Antibody substitutions at the interface with YlbE-like protein

The target is YlbE-like protein from Bacillaceae: MRKDVMEQLRTNKELIEFVRAQPHWYRKLSRDPRDIYSAQIAALHHFEKTIPHKVQKFSNNVQMASMMMHMFSSMNSQS

The starting Fv, with VH and VL each numbered sequentially: VH: EVQLVQSGPELKKPGASVKVSCKASGYNFTLHMINWVRQAPGQGLEWMGWILAFLDGSTYADDFKGRFVFSLDTSVSTAYLQISSLKAEDTAVYYCERDGGTDNWGQGTLVTVSS VL: DIQVTQSPSSLSASVGDRVTITCITSTDIDNDLNWYQQKPGKVPKLLISGASTLQPGVPSRFSGSGSGTDFTLTISSLQPEDVATYYCLQDESDPLTFGQGTKVEIK

Structure prediction before any mutation:
């Protein structure tokens, strides 16, 4: 698992809760770190259906993680 | 190089217990799932579930909820499958596999249960 | 749970024949289907991941195709060393589900 994806899982409680509920996303992220974007979209949809009051908090955390991933991409072209 | 090395074959009587080990090397053990897969003689592959240290979690397929218990010892990078109250139908080869849907399999452990 | 129906259960073909094996899933799994080869007494070997990605060291006569619910493993020219049982595996969601297997034999 790529270090930046691991950091997102360690720091985004809503994302790790989603991955615990749908563990196949953990397998996808282990194989291809670019699946983090699809995982974030899937997590947003999951919270909209089940725990809608967490949607804003999750969206804020995704924006923070996207800024970090953009910074990594600017320093390193690897995904 | 990723390697999964399993414990040797077991011959047991009905009602006994068995503990199969799967020692991992070549990767960060705590960050990858260990899946368990069963294959009864002459039968197909059957997914049993997974265990993962990072999520502090495990999942069991419905047919394996009860007598089958997954555990980890992260200090020696080893996963365990324990089967209690063994039945003749538990006779199978048991595989550990990293992550699920990969090419990183243990060599298999034959567990034979006969009266 | 996602059901996986693999067909045929067995087949017999001549060396050089084109062989196809299919897996059909009960729901759309995008491309989250893998193909394994298992020879007697051996561990399963991954041939194809993600429906169509050939694994390193796998002969180019093997190919995978499909997405959604219908998937195919093709052996373009069957060789004697291809005698094995083949399994598909969906890894879209838990529980992971293997197909029932296809035993391939030489006539």
């Amino acid at each position: 698992m790529r270090k930046d994806v691991m950091e997102q899982l360690r720091t985004n409680k809503e994302l790790i809760e989603f991955v615990r509920a749908q563990p196949h996303w953990y397998r996808k992220l282990s194989r291809d770190p670019r699946d983090i974007y699809s995982a974030q979209i899937a997590a947003l949809h999951h919270f909209e259906k089940t725990i809608p009051h967490k949607v804003q908090k999750f969206s804020n955390n995704v924006q923070m993680a996207s800024m970090m991933m953009h910074m990594f991409s600017s320093m390193n072209s690897q995904s | 190089e990723v390697q999964l090395v399993q414990s040797g074959p077991e011959l047991k009587k009905p009602g006994a217990s068995v503990k199969v080990s799967c020692k991992a090397s070549g990767y960060n053990f705590t960050l990858h799932m260990i899946n368990w897969v069963r294959q009864a003689p002459g039968q197909g592959l059957e997914w049993m579930g997974w265990i993962l240290a990072f999520l502090d979690g495990s999942t069991y397929a419905d047919d394996f909820k009860g007598r089958f218990v997954f555990s980890l010892d992260t200090s020696v990078s080893t996963a365990y499958l324990q089967i209690s109250s063994l039945k003749a139908e538990d006779t199978a080869v048991y595989y550990c596999e990293r992550d699920g849907g990969t090419d990183n399999w243990g060599q298999g452990t034959l567990v034979t249960v006969s009266s | 749970d996602i059901q996986v129906t693999q067909s045929p259960s067995s087949l017999s073909a001549s060396v050089g024949d084109r062989v196809t094996i299919t897996c059909i899933t009960s729901t759309d799994i995008d491309n989250d289907l893998n193909w394994y080869q298992q020879k007697p007494g051996k561990v399963p070997k991954l041939l194809i991941s993600g429906a169509s990605t050939l694994q390193p060291g796998v002969p180019s006569r093997f190919s995978g195709s499909g997405s959604g619910t219908d998937f195919t493993l093709t052996i373009s020219s069957l060789q004697p060393e291809d005698v094995a049982t083949y399994y598909c595996l969906q890894d879209e969601s838990d529980p992971l589900t293997f197909g029932q297997g296809t035993k391939v034999e030489i006539k």

All structures and outcomes here are computed predictions, plausible but not confirmed by measurement.

1. Problem: How do VH W50I, VH G101Y and VL D94M affect the starting design? Solution: The variant is a poorer predicted binder. Originally, VH Trp50 rests against target Pro23, VH Gly101 grazes target Arg31, and VL Asp94 forms a salt bridge with target Arg27. The variant cannot be placed reliably, so lost aromatic packing, lost charge and crowding are only possible causes. The starting design remains the current lead.

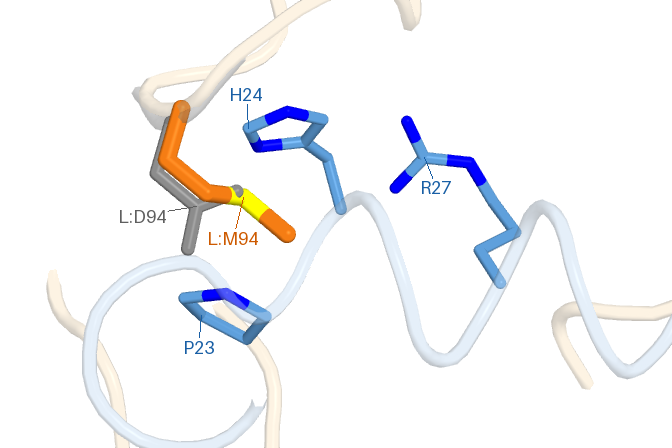
VL D94M near target Pro23, His24 and Arg27, with the old side chain gray, the new one orange and target residues blue. Throughout, dashed lines are the polar contacts of just the one model drawn; some don't hold up in repeat predictions, and the text doesn't count them.

2. Problem: What does VH G57I do in CDR-H2? Solution: Predicted binding is about the same. Glycine makes no lasting contact, whereas isoleucine lies against target Arg20. The added contact brings no clear benefit, and the substitution is not kept.

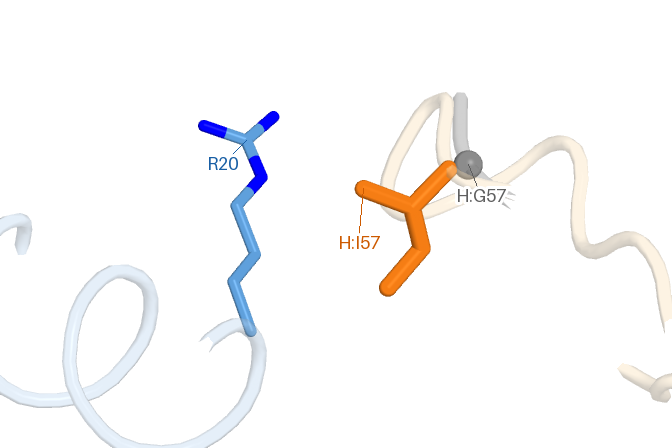
VH G57I beside target Arg20.

3. Problem: What follows from VH W50R, VH L55M and VL D32E? Solution: A poorer predicted binder results, and the current lead stays. In the lead, VH Trp50 meets target Pro23, VH Leu55 nestles among target Ile16, Val19, Arg20 and Tyr26, and VL Asp32 pairs with target Lys28. The new contacts are uncertain, but arginine may suit a nonpolar proline surface less well than tryptophan does.

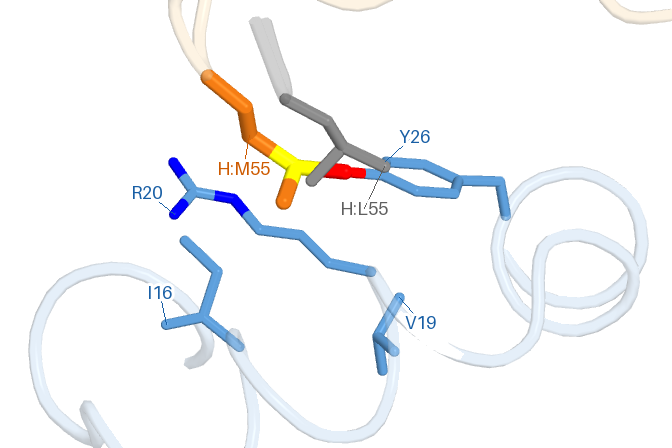
VH L55M with target Ile16, Val19, Arg20 and Tyr26.

4. Problem: How does a variant with VH M33P, F54L and D99N fare? Solution: It is a poorer predicted binder and is dropped. VH Met33 originally contacts target Pro23, Tyr26 and Arg27, VH Phe54 covers target Met6, Leu9, Arg10, Ile16 and Tyr26, and VH Asp99 only skims the surface. No dependable pose emerges. Proline might distort CDR-H1, or leucine might cover less of the patch than the aromatic ring.

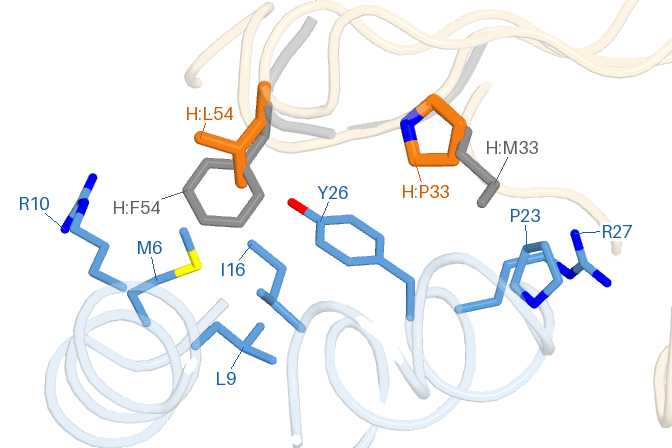
VH F54L and M33P, overlaid on the earlier pose, with target Met6, Leu9, Pro23 and Tyr26.

5. Problem: What if VH F54L comes with VH L55I and T102D? Solution: This too is a poorer predicted binder, so the lead holds. VH Phe54 and Leu55 share target Ile16 and Tyr26, while VH Thr102 hardly reaches target Arg31. The variant's placement is unresolved, but since both CDR-H2 replacements remain hydrophobic, shape may matter as well as nonpolar character.

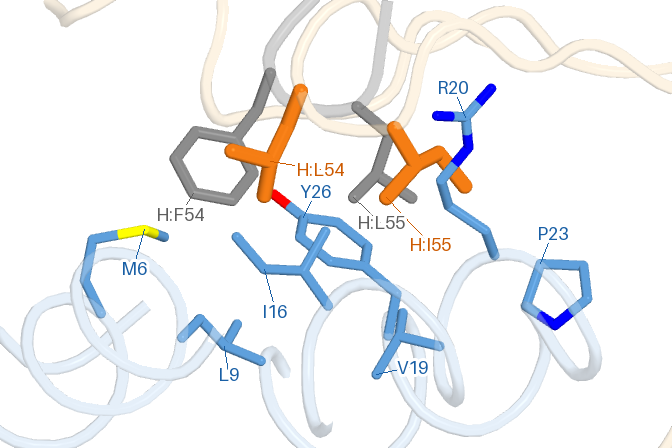
VH F54L and L55I with target Met6, Ile16, Val19 and Tyr26.

6. Problem: What is the effect of VH L55P, VH G100S and VL D94I? Solution: They give a poorer predicted binder and are discarded. In the lead, the backbones of VH Leu55 and Gly100 hydrogen-bond to target Arg20 and Arg31, respectively. Adding proline or removing glycine could reshape these loops, and VL Ile94 cannot form a salt bridge. Without a trustworthy pose, these remain guesses.

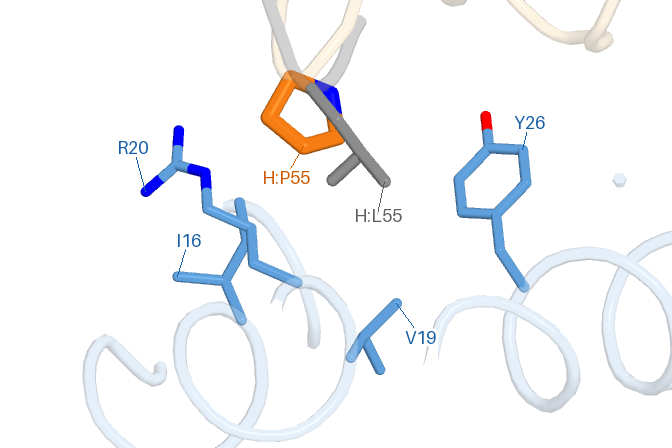
VH L55P, overlaid on the earlier pose, with target Ile16, Val19, Arg20 and Tyr26.

7. Problem: What does VL D32E do alone in CDR-L1? Solution: The variant is a comparable predicted binder. The longer glutamate keeps aspartate's salt bridge to target Lys28 and also reaches target Arg31. Either acid seems to suit this basic patch, and aspartate stays.

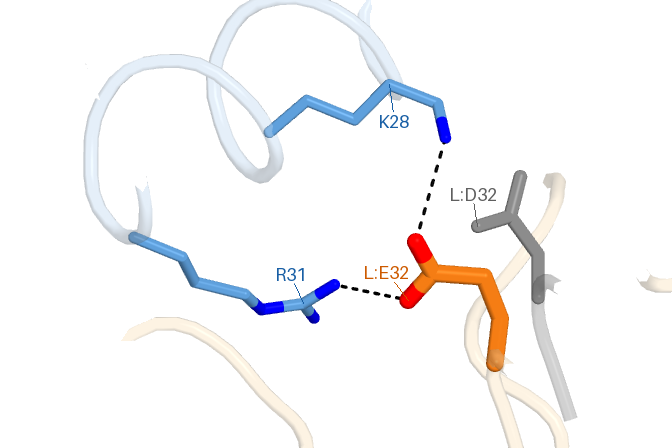
VL D32E with target Lys28 and Arg31.

8. Problem: How do VH L52E, VH F54D and VL D32M perform? Solution: Together they make a poorer predicted binder, and none is kept. VH Leu52 and Phe54 both lean on target Tyr26 in the lead. The new arrangement is uncertain, but burying acids against a largely nonpolar patch is probably costly, and methionine cannot replace the charge pairing with target Lys28.

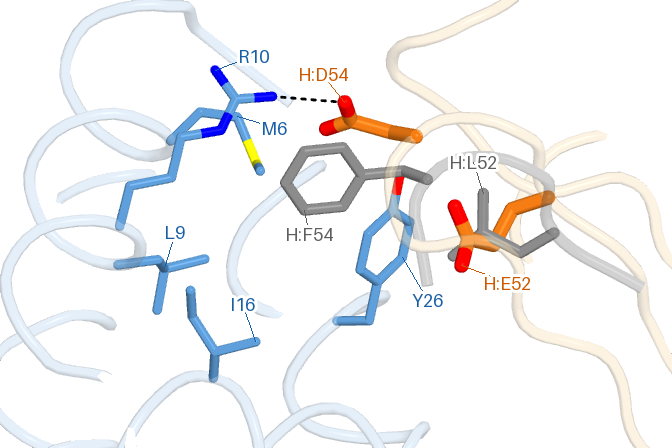
VH F54D and L52E with target Met6, Leu9, Ile16 and Tyr26.

9. Problem: What comes of VL S93R in CDR-L3? Solution: Predicted binding is essentially unchanged. Serine and arginine alike only brush target His24 and Arg27, suggesting that this position contributes little. The current lead keeps serine.

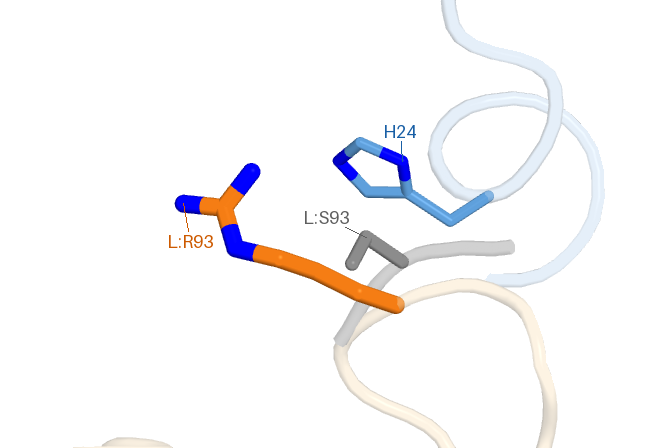
VL S93R near target His24.

10. Problem: How does the combination of VH T102Y, VL E92T and VL S93T compare? Solution: It is a similar predicted binder and is not adopted. VL Thr92 retains the hydrogen bond to target His24, which uses the binder's backbone, while the faint contacts at VH 102 and VL 93 fade. VH Asp99 gains salt bridges to target Arg27 and Arg31, but VH Gly100 loses its bond to the latter. Gains and losses may cancel.

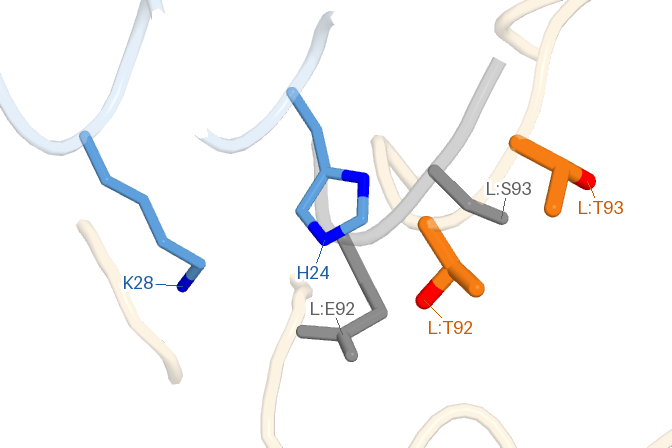
VL E92T and S93T with target His24 and Lys28.

11. Problem: What happens with VH F54V, VH L55Y and VL D94M? Solution: The result is a poorer predicted binder, leaving the lead in place. Its contacts cannot be assigned with confidence. Shrinking VH 54 while enlarging VH 55 may spoil the fit around target Ile16 and Tyr26, and VL Met94 removes the charge facing target Arg27.

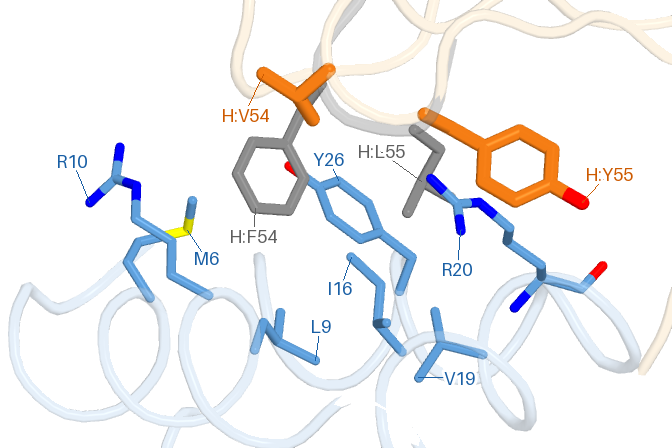
VH F54V and L55Y, overlaid on the earlier pose, with target Met6, Ile16, Arg20 and Tyr26.

12. Problem: What happens with VH L31W, VL E92Y and VL L96F? Solution: This variant is a better predicted binder and becomes the current lead. In CDR-H1, VH Leu31 touches target Met6, whereas the broader tryptophan also spans target Met1 and Lys3, keeping the backbone hydrogen bond to target Tyr26. VL Phe96 adds target His24 to leucine's contact with target Arg27, and VL Tyr92 preserves its backbone bond. Nearby, VH His32 meets target Met1 and VH Asp99 pairs with target Arg27, while the VL Asp94 salt bridge and VH Gly100 hydrogen bond disappear. Wider aromatic packing may explain the gain, though this variant cannot apportion it.

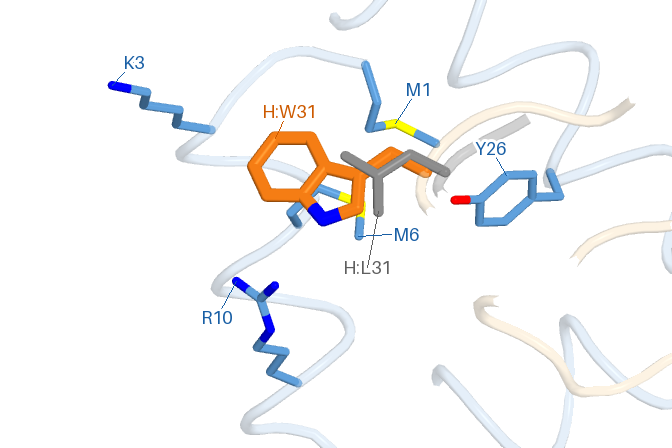
VH L31W with target Met1, Lys3, Met6 and Tyr26.

13. Problem: What does reverting with VH W31L do? Solution: It yields a poorer predicted binder, so tryptophan stays. Leucine holds on to target Met6 and Tyr26 but gives up target Met1 and Lys3, and VH His32 loses its packing and hydrogen bond with target Met1. This isolates a contribution from VH Trp31, probably through its reach over the target's N-terminus.

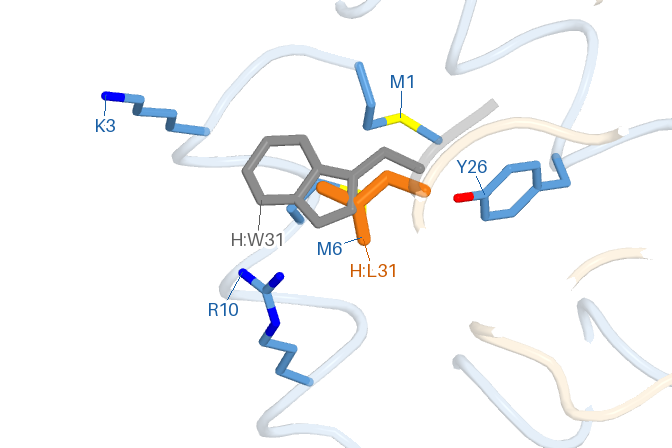
VH W31L with target Met1, Lys3, Met6 and Tyr26.

14. Problem: How do VH H32Y, VH D103S and VL N31D fare? Solution: They produce a better predicted binder, and all are carried forward. Like histidine, VH Tyr32 rests on target Met1 and hydrogen-bonds to its backbone, but it also reaches target Ser30. VH 103 has no stable contact before or after, VL 31 loses a glancing one with target Lys28, and VH Gly101 loses a backbone bond to target Ser30. Tyrosine's longer reach is a plausible cause, but is not tested alone.

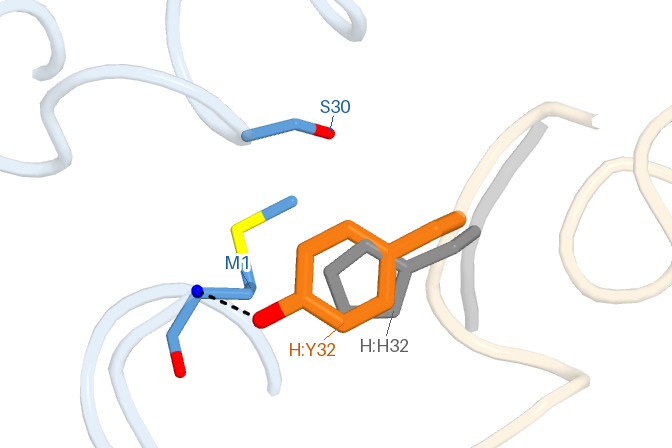
VH H32Y with target Met1 and Ser30.

15. Problem: What does VH G101E do in CDR-H3? Solution: A better predicted binder emerges and becomes the current lead. Glycine only grazes target Ser30 and Arg31. Glutamate hydrogen-bonds to the backbone of target Met1, and the main-chain bond to target Ser30 returns, while VH Asp99 settles against target Arg27. The long polar side chain may tether the loop to the target's N-terminus.

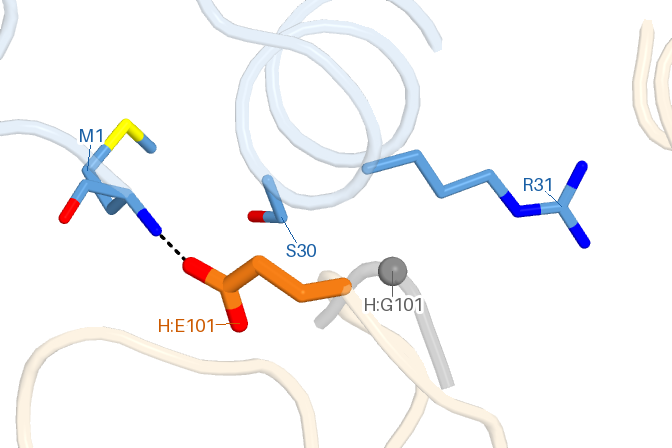
VH G101E with target Met1, Ser30 and Arg31.

The best design carries VH L31W, H32Y, G101E and D103S with VL N31D, E92Y and L96F: VH: EVQLVQSGPELKKPGASVKVSCKASGYNFTWYMINWVRQAPGQGLEWMGWILAFLDGSTYADDFKGRFVFSLDTSVSTAYLQISSLKAEDTAVYYCERDGETSNWGQGTLVTVSS VL: DIQVTQSPSSLSASVGDRVTITCITSTDIDDDLNWYQQKPGKVPKLLISGASTLQPGVPSRFSGSGSGTDFTLTISSLQPEDVATYYCLQDYSDPFTFGQGTKVEIK

It is a far better predicted binder than the starting design, and its interface is modelled with moderate confidence.

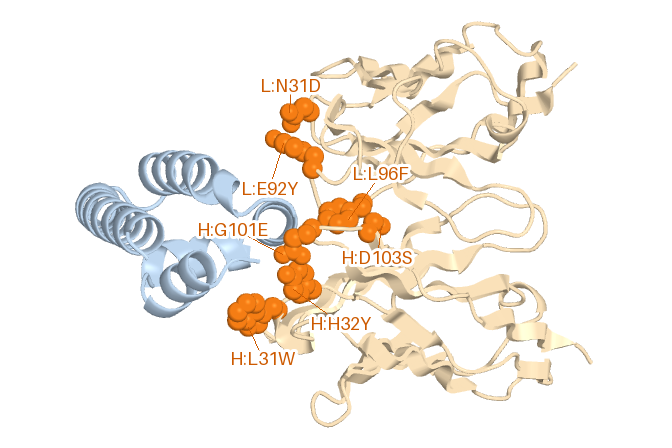
The final complex, with the target pale blue, the binder pale orange and side chains that differ from the start as orange spheres.

Against this target, the predictions favor large aromatics at VH 31 and probably VH 32, with glutamate at VH 101, all converging on target Met1. They favor retaining hydrophobic VH Met33, Trp50, Leu52, Phe54 and Leu55 over the surface around target Met6, Ile16, Pro23 and Tyr26. Acids at VH 99, VL 32 and VL 91 complement target Arg27, Lys28 and Arg31, supported by packing from VL Phe96 and a hydrogen bond from VL Asn34. VL 92 bonds through its backbone and accepts varied side chains, while extra bulk at VH 57 or VL 93 offers no predicted gain. The predictions discourage reshaping or adding charge to the hydrophobic CDR-H2 cluster, although every variant that does so carries several substitutions.